# Reading the interface of a minibinder for a Burkholderia PIN domain protein

The target is a PIN domain-containing protein from Burkholderia, and the sequence shown may be one domain of it. The binding site is mostly helical, with contributions from loops and a strand, and it mixes hydrophobic and charged side chains.

Target sequence: MKLLLDTRLLLWAAAGAAELPARAGALIEDPACTPLFSIASLWEIVITRGLDRDDFQVDPNVLRRNLLDDGYMELPITSAHALAVEQLPSIHRDPFDRLLVAQAISKGITLLTHDPAVARYPGPIRHV

Starting minibinder, 64 residues: SAEEEAAKFERLKQNPKVRKAMDRLAEFRGEQPGVSADEFNERVSEDEGISKLIIEIFKAIAEQ

Co-folded model of the target and the binder:
């Protein structure tokens, strides 16, 4: 089963953070499951964590390499995904999360999220 | 290959539309001193113009 992680879960999983819900960790480590990350999450990390004028910029290539080495699959952004975002109901406003939801719907891939607002969207979404 | 994908990601940063949007985002970030990444994400989400820039980045990526 392919599982797309939202950016928060992805960062927690990559850091080995205690905040990662135990259920999410069990799914990520389940040999029947394949964790995925979206290129959109890499851009979110760059934009929200790496655009400080004087601060160290996160290297998305290092993060991406580490995820691939850990058995994650990469999900690219397609025109269908970008167009589908505008068709989502106005449940919340986060453009990054909305793209992930659109990707999950378009690909029929389960999106894992810890955010109850994201879990309200229609589609293959699992709240952990 | 991983080297080809890394080069592709860097080339996306050089795309004129992506670069222009990233420059505006950096300016917007500078207008938000002392905010956490979560707070900045909220500010991005609440600003219609900035949210549209994020969508334009995604569209530019998809065109590659």
């Amino acid at each position: 089963m392919k599982l797309l992680l939202d950016t928060r879960l992805l960062l927690w999983a990559a850091a080995g953070a205690a905040e990662l819900p135990a259920r999410a960790g069990a799914l990520i480590e389940d040999p029947a499951c394949t964790p995925l990350f979206s290129i959109a999450s890499l851009w979110e990390i760059v934009i929200t964590r790496g655009l400080d004028r004087d601060d160290f910029q996160v290297d998305p290539n290092v993060l991406r390499r580490n995820l691939l080495d850990d058995g994650y699959m990469e999900l690219p952004i397609t025109s269908a995904h970008a167009l589908a975002v505008e068709q989502l109901p106005s449940i919340h406003r986060d453009p990054f999360d909305r793209l992930l939801v659109a990707q999950a719907i378009s690909k029929g891939i389960t999106l894992l999220t810890h955010d109850p607002a994201v879990a309200r969207y229609p589609g293959p979404i699992r709240h952990v | 290959s991983a080297e080809e994908e890394a080069a592709k990601f860097e080339r996306l940063k050089q795309n004129p539309k992506v670069r222009k949007a990233m420059d505006r985002l950096a300016e917007f970030r500078g207008e938000q001193p002392g905010v956490s990444a979560d707070e900045f994400n909220e500010r991005v989400s609440e600003d219609e113009g900035i949210s549209k820039l994020i969508i334009e980045i995604f569209k530019a990526i998809a065109e590659q």

All structures and binding effects described here are computational predictions, with no experimental measurements behind them. Each trial mutates the parent sequence, meaning the best design so far, and is compared with it. Mutations always refer to the binder.

## Trial 1

What does R29W/K59V do to the starting design?

It is predicted to weaken binding greatly. In helix 2, binder Arg29 rests against target Leu51 and forms a salt bridge with Asp52, whereas tryptophan keeps only the leucine contact. In helix 4, binder Lys59 pairs with target Glu86, whereas valine merely grazes Ala82 and Leu83. Losing these charge pairs plausibly contributes, though neither mutation is tested alone.

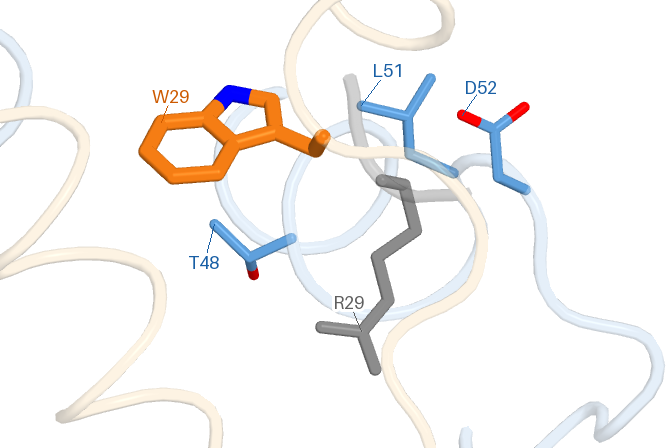
R29W is shown with the old side chain in gray, the new one in orange, and target Thr48, Leu51 and Asp52 in blue. These views use one predicted model apiece and draw its polar contacts as dashes; the text follows the consensus of the predictions, so the two can differ.

## Trial 2

How does the binder fare with the glutamates of A26E/A62E?

The result is a large predicted loss. Binder Ala62, in helix 4, sits against target Ile77, Thr78 and Ser79. Glutamate adds a hydrogen bond to the Ser79 backbone, but both it and binder Ile61 lose contact with Ile77. Binder position 26 gives up only a faint touch on target Leu51. Position 62 may therefore have little room for a larger side chain.

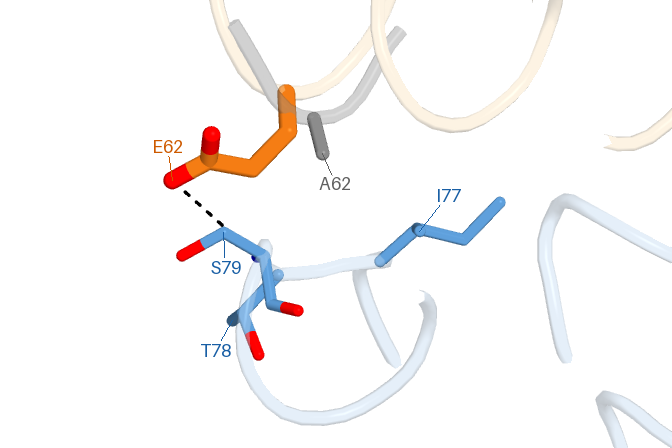
A62E appears beside target Ile77, Thr78 and Ser79.

## Trial 3

What is the effect of N41Y/A62I?

The pair is computed to be strongly unfavorable. Binder Asn41, in helix 3, hardly reaches the target, while tyrosine hydrogen-bonds to target Glu44 and Asp94 and meets Thr48 and Phe96. Binder Ile62 keeps the partners that alanine has. Elsewhere, packing against target Arg49, Asp52 and Arg93 is lost, so the added bulk may shift how the binder sits.

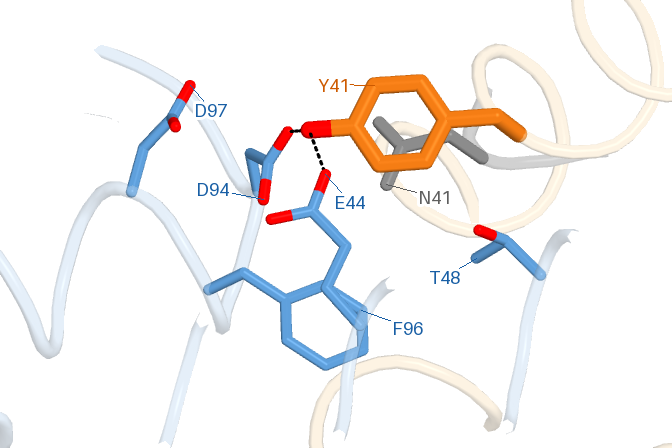
N41Y is drawn among target Glu44, Thr48, Asp94, Phe96 and Asp97.

## Trial 4

How does G30E/I54L compare with the parent sequence?

Predicted binding is much weaker. Binder position 30 makes no lasting target contact before or after. Binder Ile54, in helix 4, lies against target Ile47, Pro95 and Phe96. Leucine drops the Ile47 contact, and nearby binder Phe58 loses target Ala40 and Ile77. Leucine is the same size as isoleucine but branches farther from the backbone, which may disturb the packing of this helix.

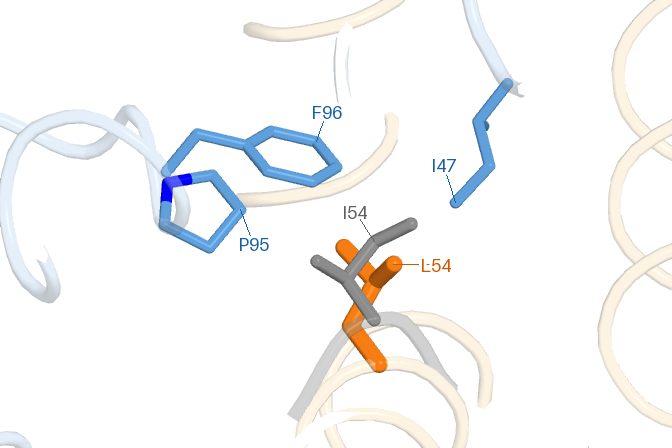
I54L is shown with target Ile47, Pro95 and Phe96.

## Trial 5

What happens when the same positions become G30Y/I54M?

This gives a large predicted loss. The modelled binder has no reliable placement on the target, so contacts cannot explain the result. Flexible methionine may be a poor substitute for binder Ile54, but replacing Gly30 could also matter.

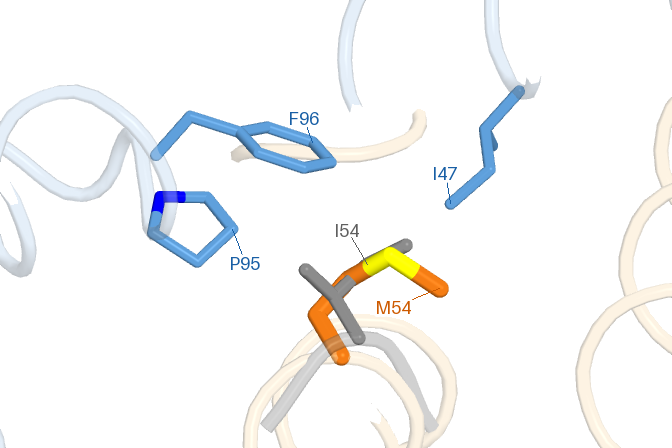
I54M appears with target Ile47, Pro95 and Phe96.

## Trial 6

What does L12M/K13I do in helix 1?

Predicted binding is essentially unchanged, and the starting design remains the parent sequence. Binder Met12 leans on target Trp43 as leucine does, and Ile13 makes fuller contact with that residue than lysine. Binder Lys8 also comes near the like-charged target Arg64. The extra hydrophobic contact brings no evident net benefit.

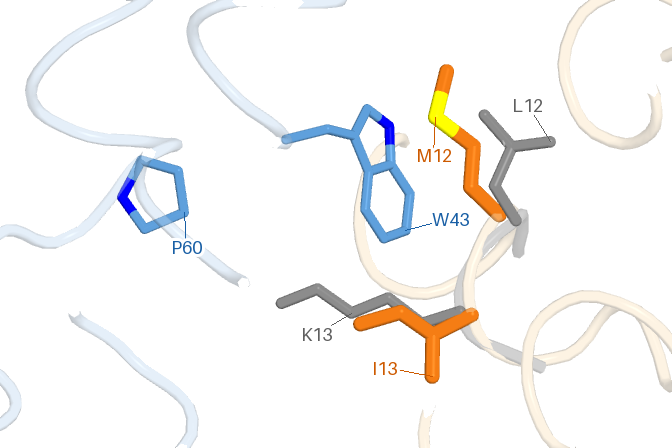
L12M/K13I is drawn near target Trp43 and Pro60.

## Trial 7

How does the design respond to N41K/A60L?

This pair is predicted to strengthen binding, and both mutations enter the parent sequence. Where asparagine only brushes the surface, binder Lys41 forms salt bridges with target Glu44, Asp94 and Asp97 and lies against Phe96. A slender chain with a positive tip suits an acidic cluster beside an aromatic ring. Binder Leu60 has no stable target contact, so lysine is the likelier contributor, although the trial does not separate them.

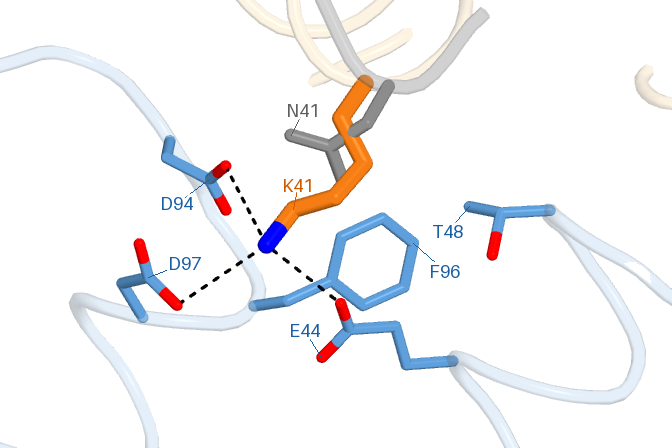
N41K is shown among target Glu44, Thr48, Asp94, Phe96 and Asp97.

## Trial 8

What follows from S36R/F58D?

It is computed to be unfavorable. Binder Phe58 occupies a hydrophobic patch formed by target Ala40, Ile77, Phe96 and Leu99, and aspartate reaches only Leu99. Binder position 36, in a loop, stays clear of the target. The probable cost is lost packing, together with a charge placed in nonpolar surroundings.

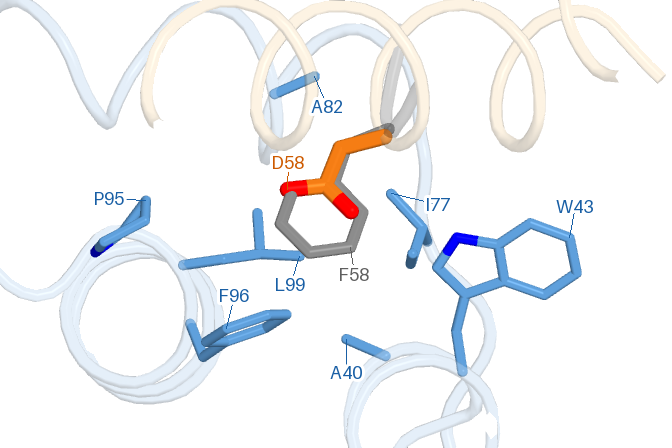
F58D appears with target residues including Ala40, Ile77, Phe96 and Leu99.

## Trial 9

Where does A2S/K13L leave predicted binding?

It stays about the same, so neither mutation is kept. Binder position 2 hydrogen-bonds to target Arg64 through its backbone, which serine offers just as alanine does. Lysine and leucine at binder position 13 both touch target Trp43.

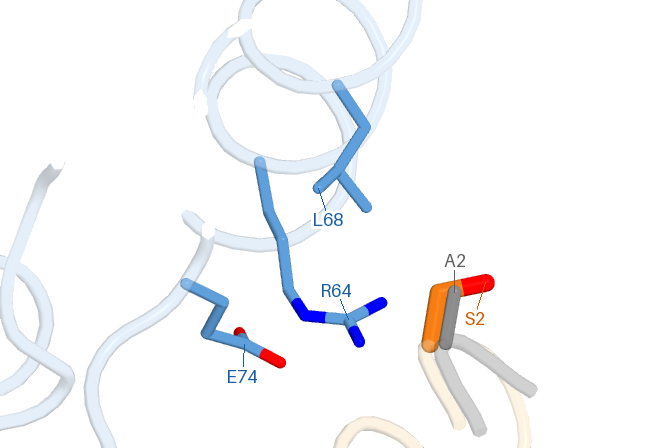
A2S is drawn beside target Arg64, Leu68 and Glu74.

## Trial 10

What is the outcome of A2P/I54L?

It is predicted to weaken binding sharply. Binder Pro2 preserves the backbone hydrogen bond to target Arg64, and Leu54 still meets target Ile47, Pro95 and Phe96. The neighbors change, however: binder Ile55 leaves Pro95, while Phe58 gains Pro95 and loses target Ala40 and Ile77. The same Phe58 losses occur in trial 4, suggesting that leucine unsettles the adjacent packing.

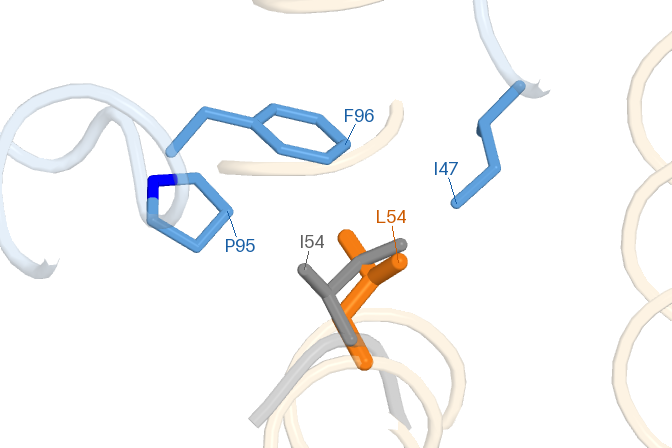
I54L is shown next to target Ile47, Pro95 and Phe96.

## Trial 11

How do the mutations L12V/V44I perform?

They yield a predicted gain, and both are carried forward. Binder Val12 maintains the contact with target Trp43. In helix 3, binder Val44 touches target Pro95, and the slightly larger isoleucine reaches Phe96 as well, although binder Phe40 loses target Ile47. Fuller coverage of Pro95 and Phe96 is a reasonable explanation, but neither mutation can be credited alone.

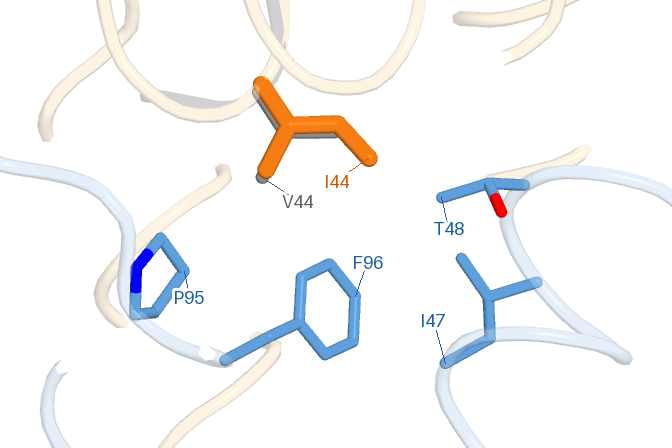
V44I appears with target Ile47, Thr48, Pro95 and Phe96.

## Trial 12

What does E5F/I54L do to this new parent sequence?

The combination is predicted to weaken binding. Binder Glu5 sits near the like-charged target Glu74, while phenylalanine instead contacts target Ile39, Leu42, Asn61 and Arg64. Helix 1 meanwhile loses its hydrogen bonds to Asn61 and Arg64. Binder Leu54 keeps isoleucine's partners, yet it has now accompanied losses in different pairings. Either it or the rearranged helix 1 contacts could be responsible.

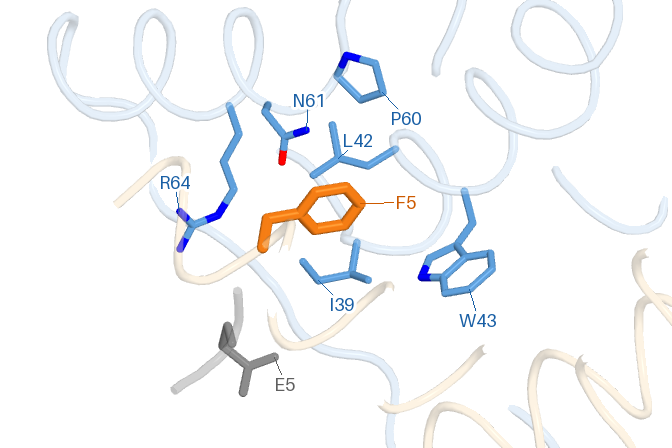
E5F is shown with the old binder laid onto the new pose, near target residues including Ile39, Leu42, Asn61 and Arg64.

## Trial 13

How does E31Q/I54V turn out?

It is computed to be roughly neutral and is not adopted. Binder position 31 has no persistent target contact in either form. Binder Val54 holds target Pro95 and Phe96 but no longer reaches Ile47, so that contact appears dispensable. Valine and isoleucine both branch at the beta carbon, unlike leucine and methionine, which suggests that this shape is what position 54 needs.

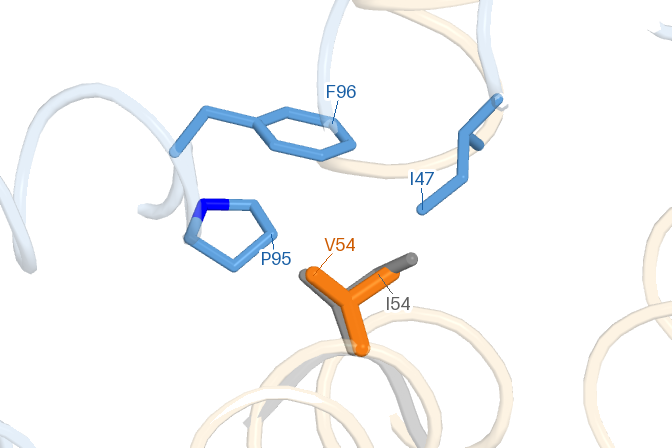
I54V is drawn with target Ile47, Pro95 and Phe96.

## Trial 14

What comes of F58M/I61L in helix 4?

A predicted loss results. Binder Met58 touches the same target residues as phenylalanine, and Leu61 retains target Trp43 and Ile77, so the direct contacts do not explain it. Nearby, binder Ile55 loses target Val85 and binder Ala62 loses target Ser79. Side-chain shape may matter here beyond hydrophobicity alone.

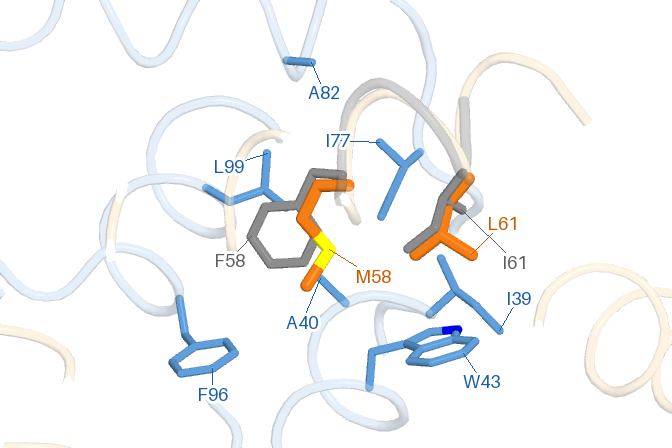
F58M/I61L appears among target residues including Ala40, Trp43, Ile77, Phe96 and Leu99.

## Trial 15

How does A6S/E10Y affect the design?

There is no clear change in predicted binding, and the parent sequence stands. Binder position 6 only skims the target as either residue. Binder Tyr10 hydrogen-bonds to target Asn61, as glutamate does, and adds some packing there. This part of helix 1 seems to accept quite different polar side chains.

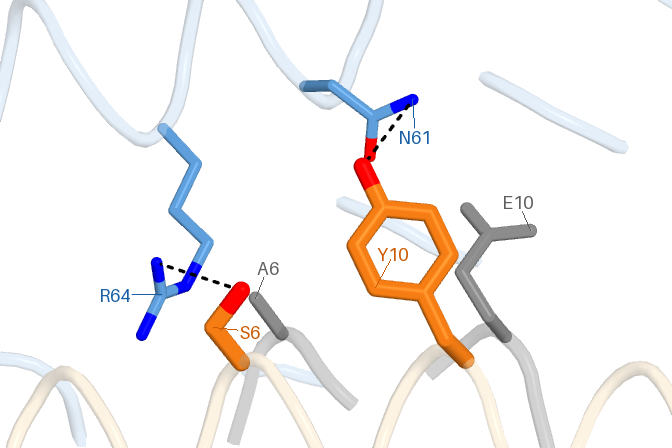
A6S/E10Y is shown beside target Asn61 and Arg64.

## Trial 16

What is the result of E5N/K8F?

Computed binding is about level with the parent sequence, which is retained. Binder Asn5 removes the like-charge pairing with target Glu74 and hydrogen-bonds to Arg64. Binder Phe8 meets target Ile39, whereas lysine only grazes Ile77. These additions may be offset by the loss of hydrogen bonds from binder Ala2 and Glu10, and of the contact between binder Ile61 and target Ile77.

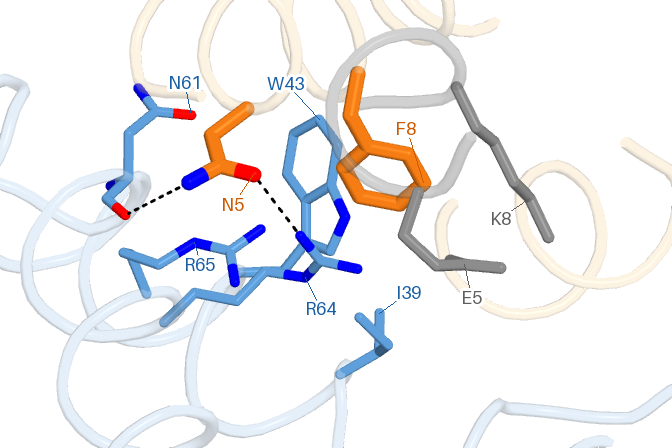
E5N/K8F is drawn with the old binder laid onto the new pose, near target Ile39, Trp43, Asn61, Arg64 and Arg65.

## Trial 17

What does D38W/S45E do in helix 3?

The predicted effect is neutral, so the pair is left behind. Binder Asp38 forms a salt bridge with target Arg8, which tryptophan trades for packing against Arg8, Leu11 and Arg49. Binder Glu45 gains a hydrogen bond to the backbone of target Arg93 but puts a negative charge beside Asp94, which serine touches without that penalty. The benefits and costs may roughly cancel.

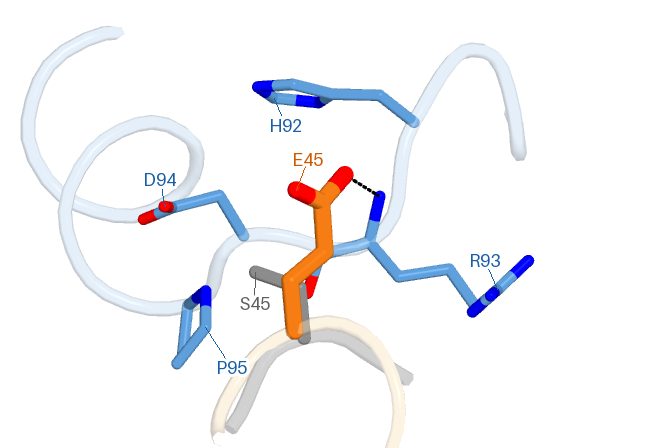
S45E appears with target His92, Arg93, Asp94 and Pro95.

## Trial 18

How does A6Q/K41W compare with the parent sequence?

It is computed to be highly unfavorable. Binder Gln6 adds a hydrogen bond to target Asn61. Binder Trp41 lies against target Asp94, Pro95 and Phe96 but cannot make lysine's salt bridges, and binder Ile44 loses both Pro95 and Phe96. Together with the tyrosine in trial 3, this suggests that the acidic cluster suits a flexible cation better than a bulky ring.

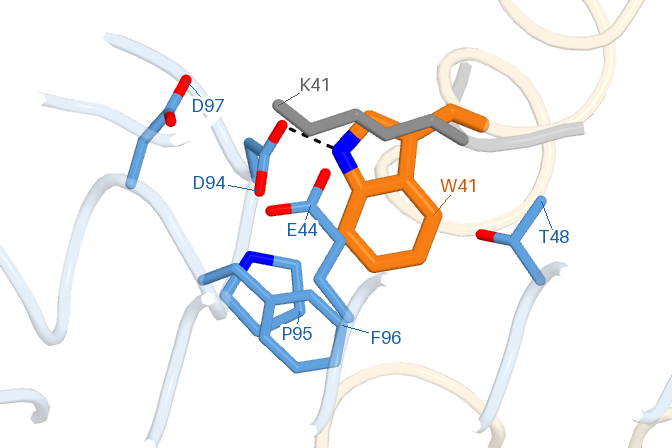
K41W is shown among target Glu44, Thr48, Asp94, Pro95, Phe96 and Asp97.

## The best design and what the target favors

The best design overall comes from trial 11. It carries L12V/N41K/V44I/A60L and is predicted to bind more strongly than the starting design.

Final sequence: SAEEEAAKFERVKQNPKVRKAMDRLAEFRGEQPGVSADEFKERISEDEGISKLIIEIFKLIAEQ

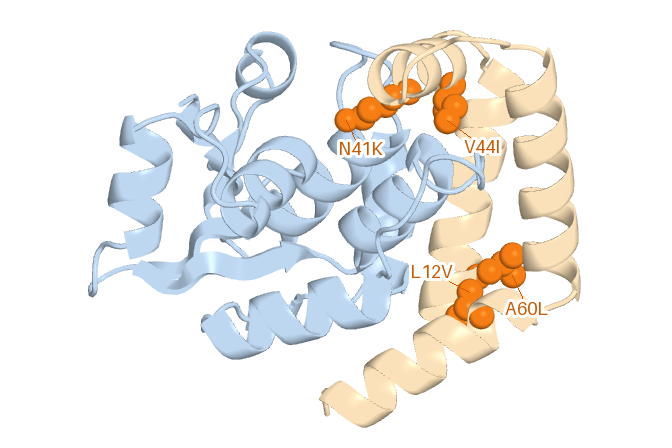
The whole final complex shows the target in pale blue and the binder in pale orange, with side chains that differ from the start as orange spheres.

The predictions favor a closely fitted hydrophobic center. On helix 4, that means phenylalanine at binder position 58 against target Ala40, Ile77, Phe96 and Leu99, and a beta-branched isoleucine or valine at position 54 against target Pro95 and Phe96. Binder Ile61 and the small Ala62 continue this face along target Ile77, while binder Ile44 covers Pro95 and Phe96 from helix 3. Binder Phe9, Val12 and Val18 gather around target Trp43, where positions 12 and 13 appear to tolerate several side chains.

Beside this center, the predictions favor lysine at binder position 41, facing target Glu44, Asp94 and Asp97. They argue against aromatic rings at 41, leucine or methionine at 54, aspartate or methionine at 58, larger residues at 62, and replacing Arg29 and Lys59 together with hydrophobic residues. Each of these preferences is inferred from paired mutations. Added contacts around binder positions 5, 6, 8, 10, 38 and 45 bring no clear predicted gain in the combinations tried, so the predictions favor attending first to the central packing and the charge match beside it.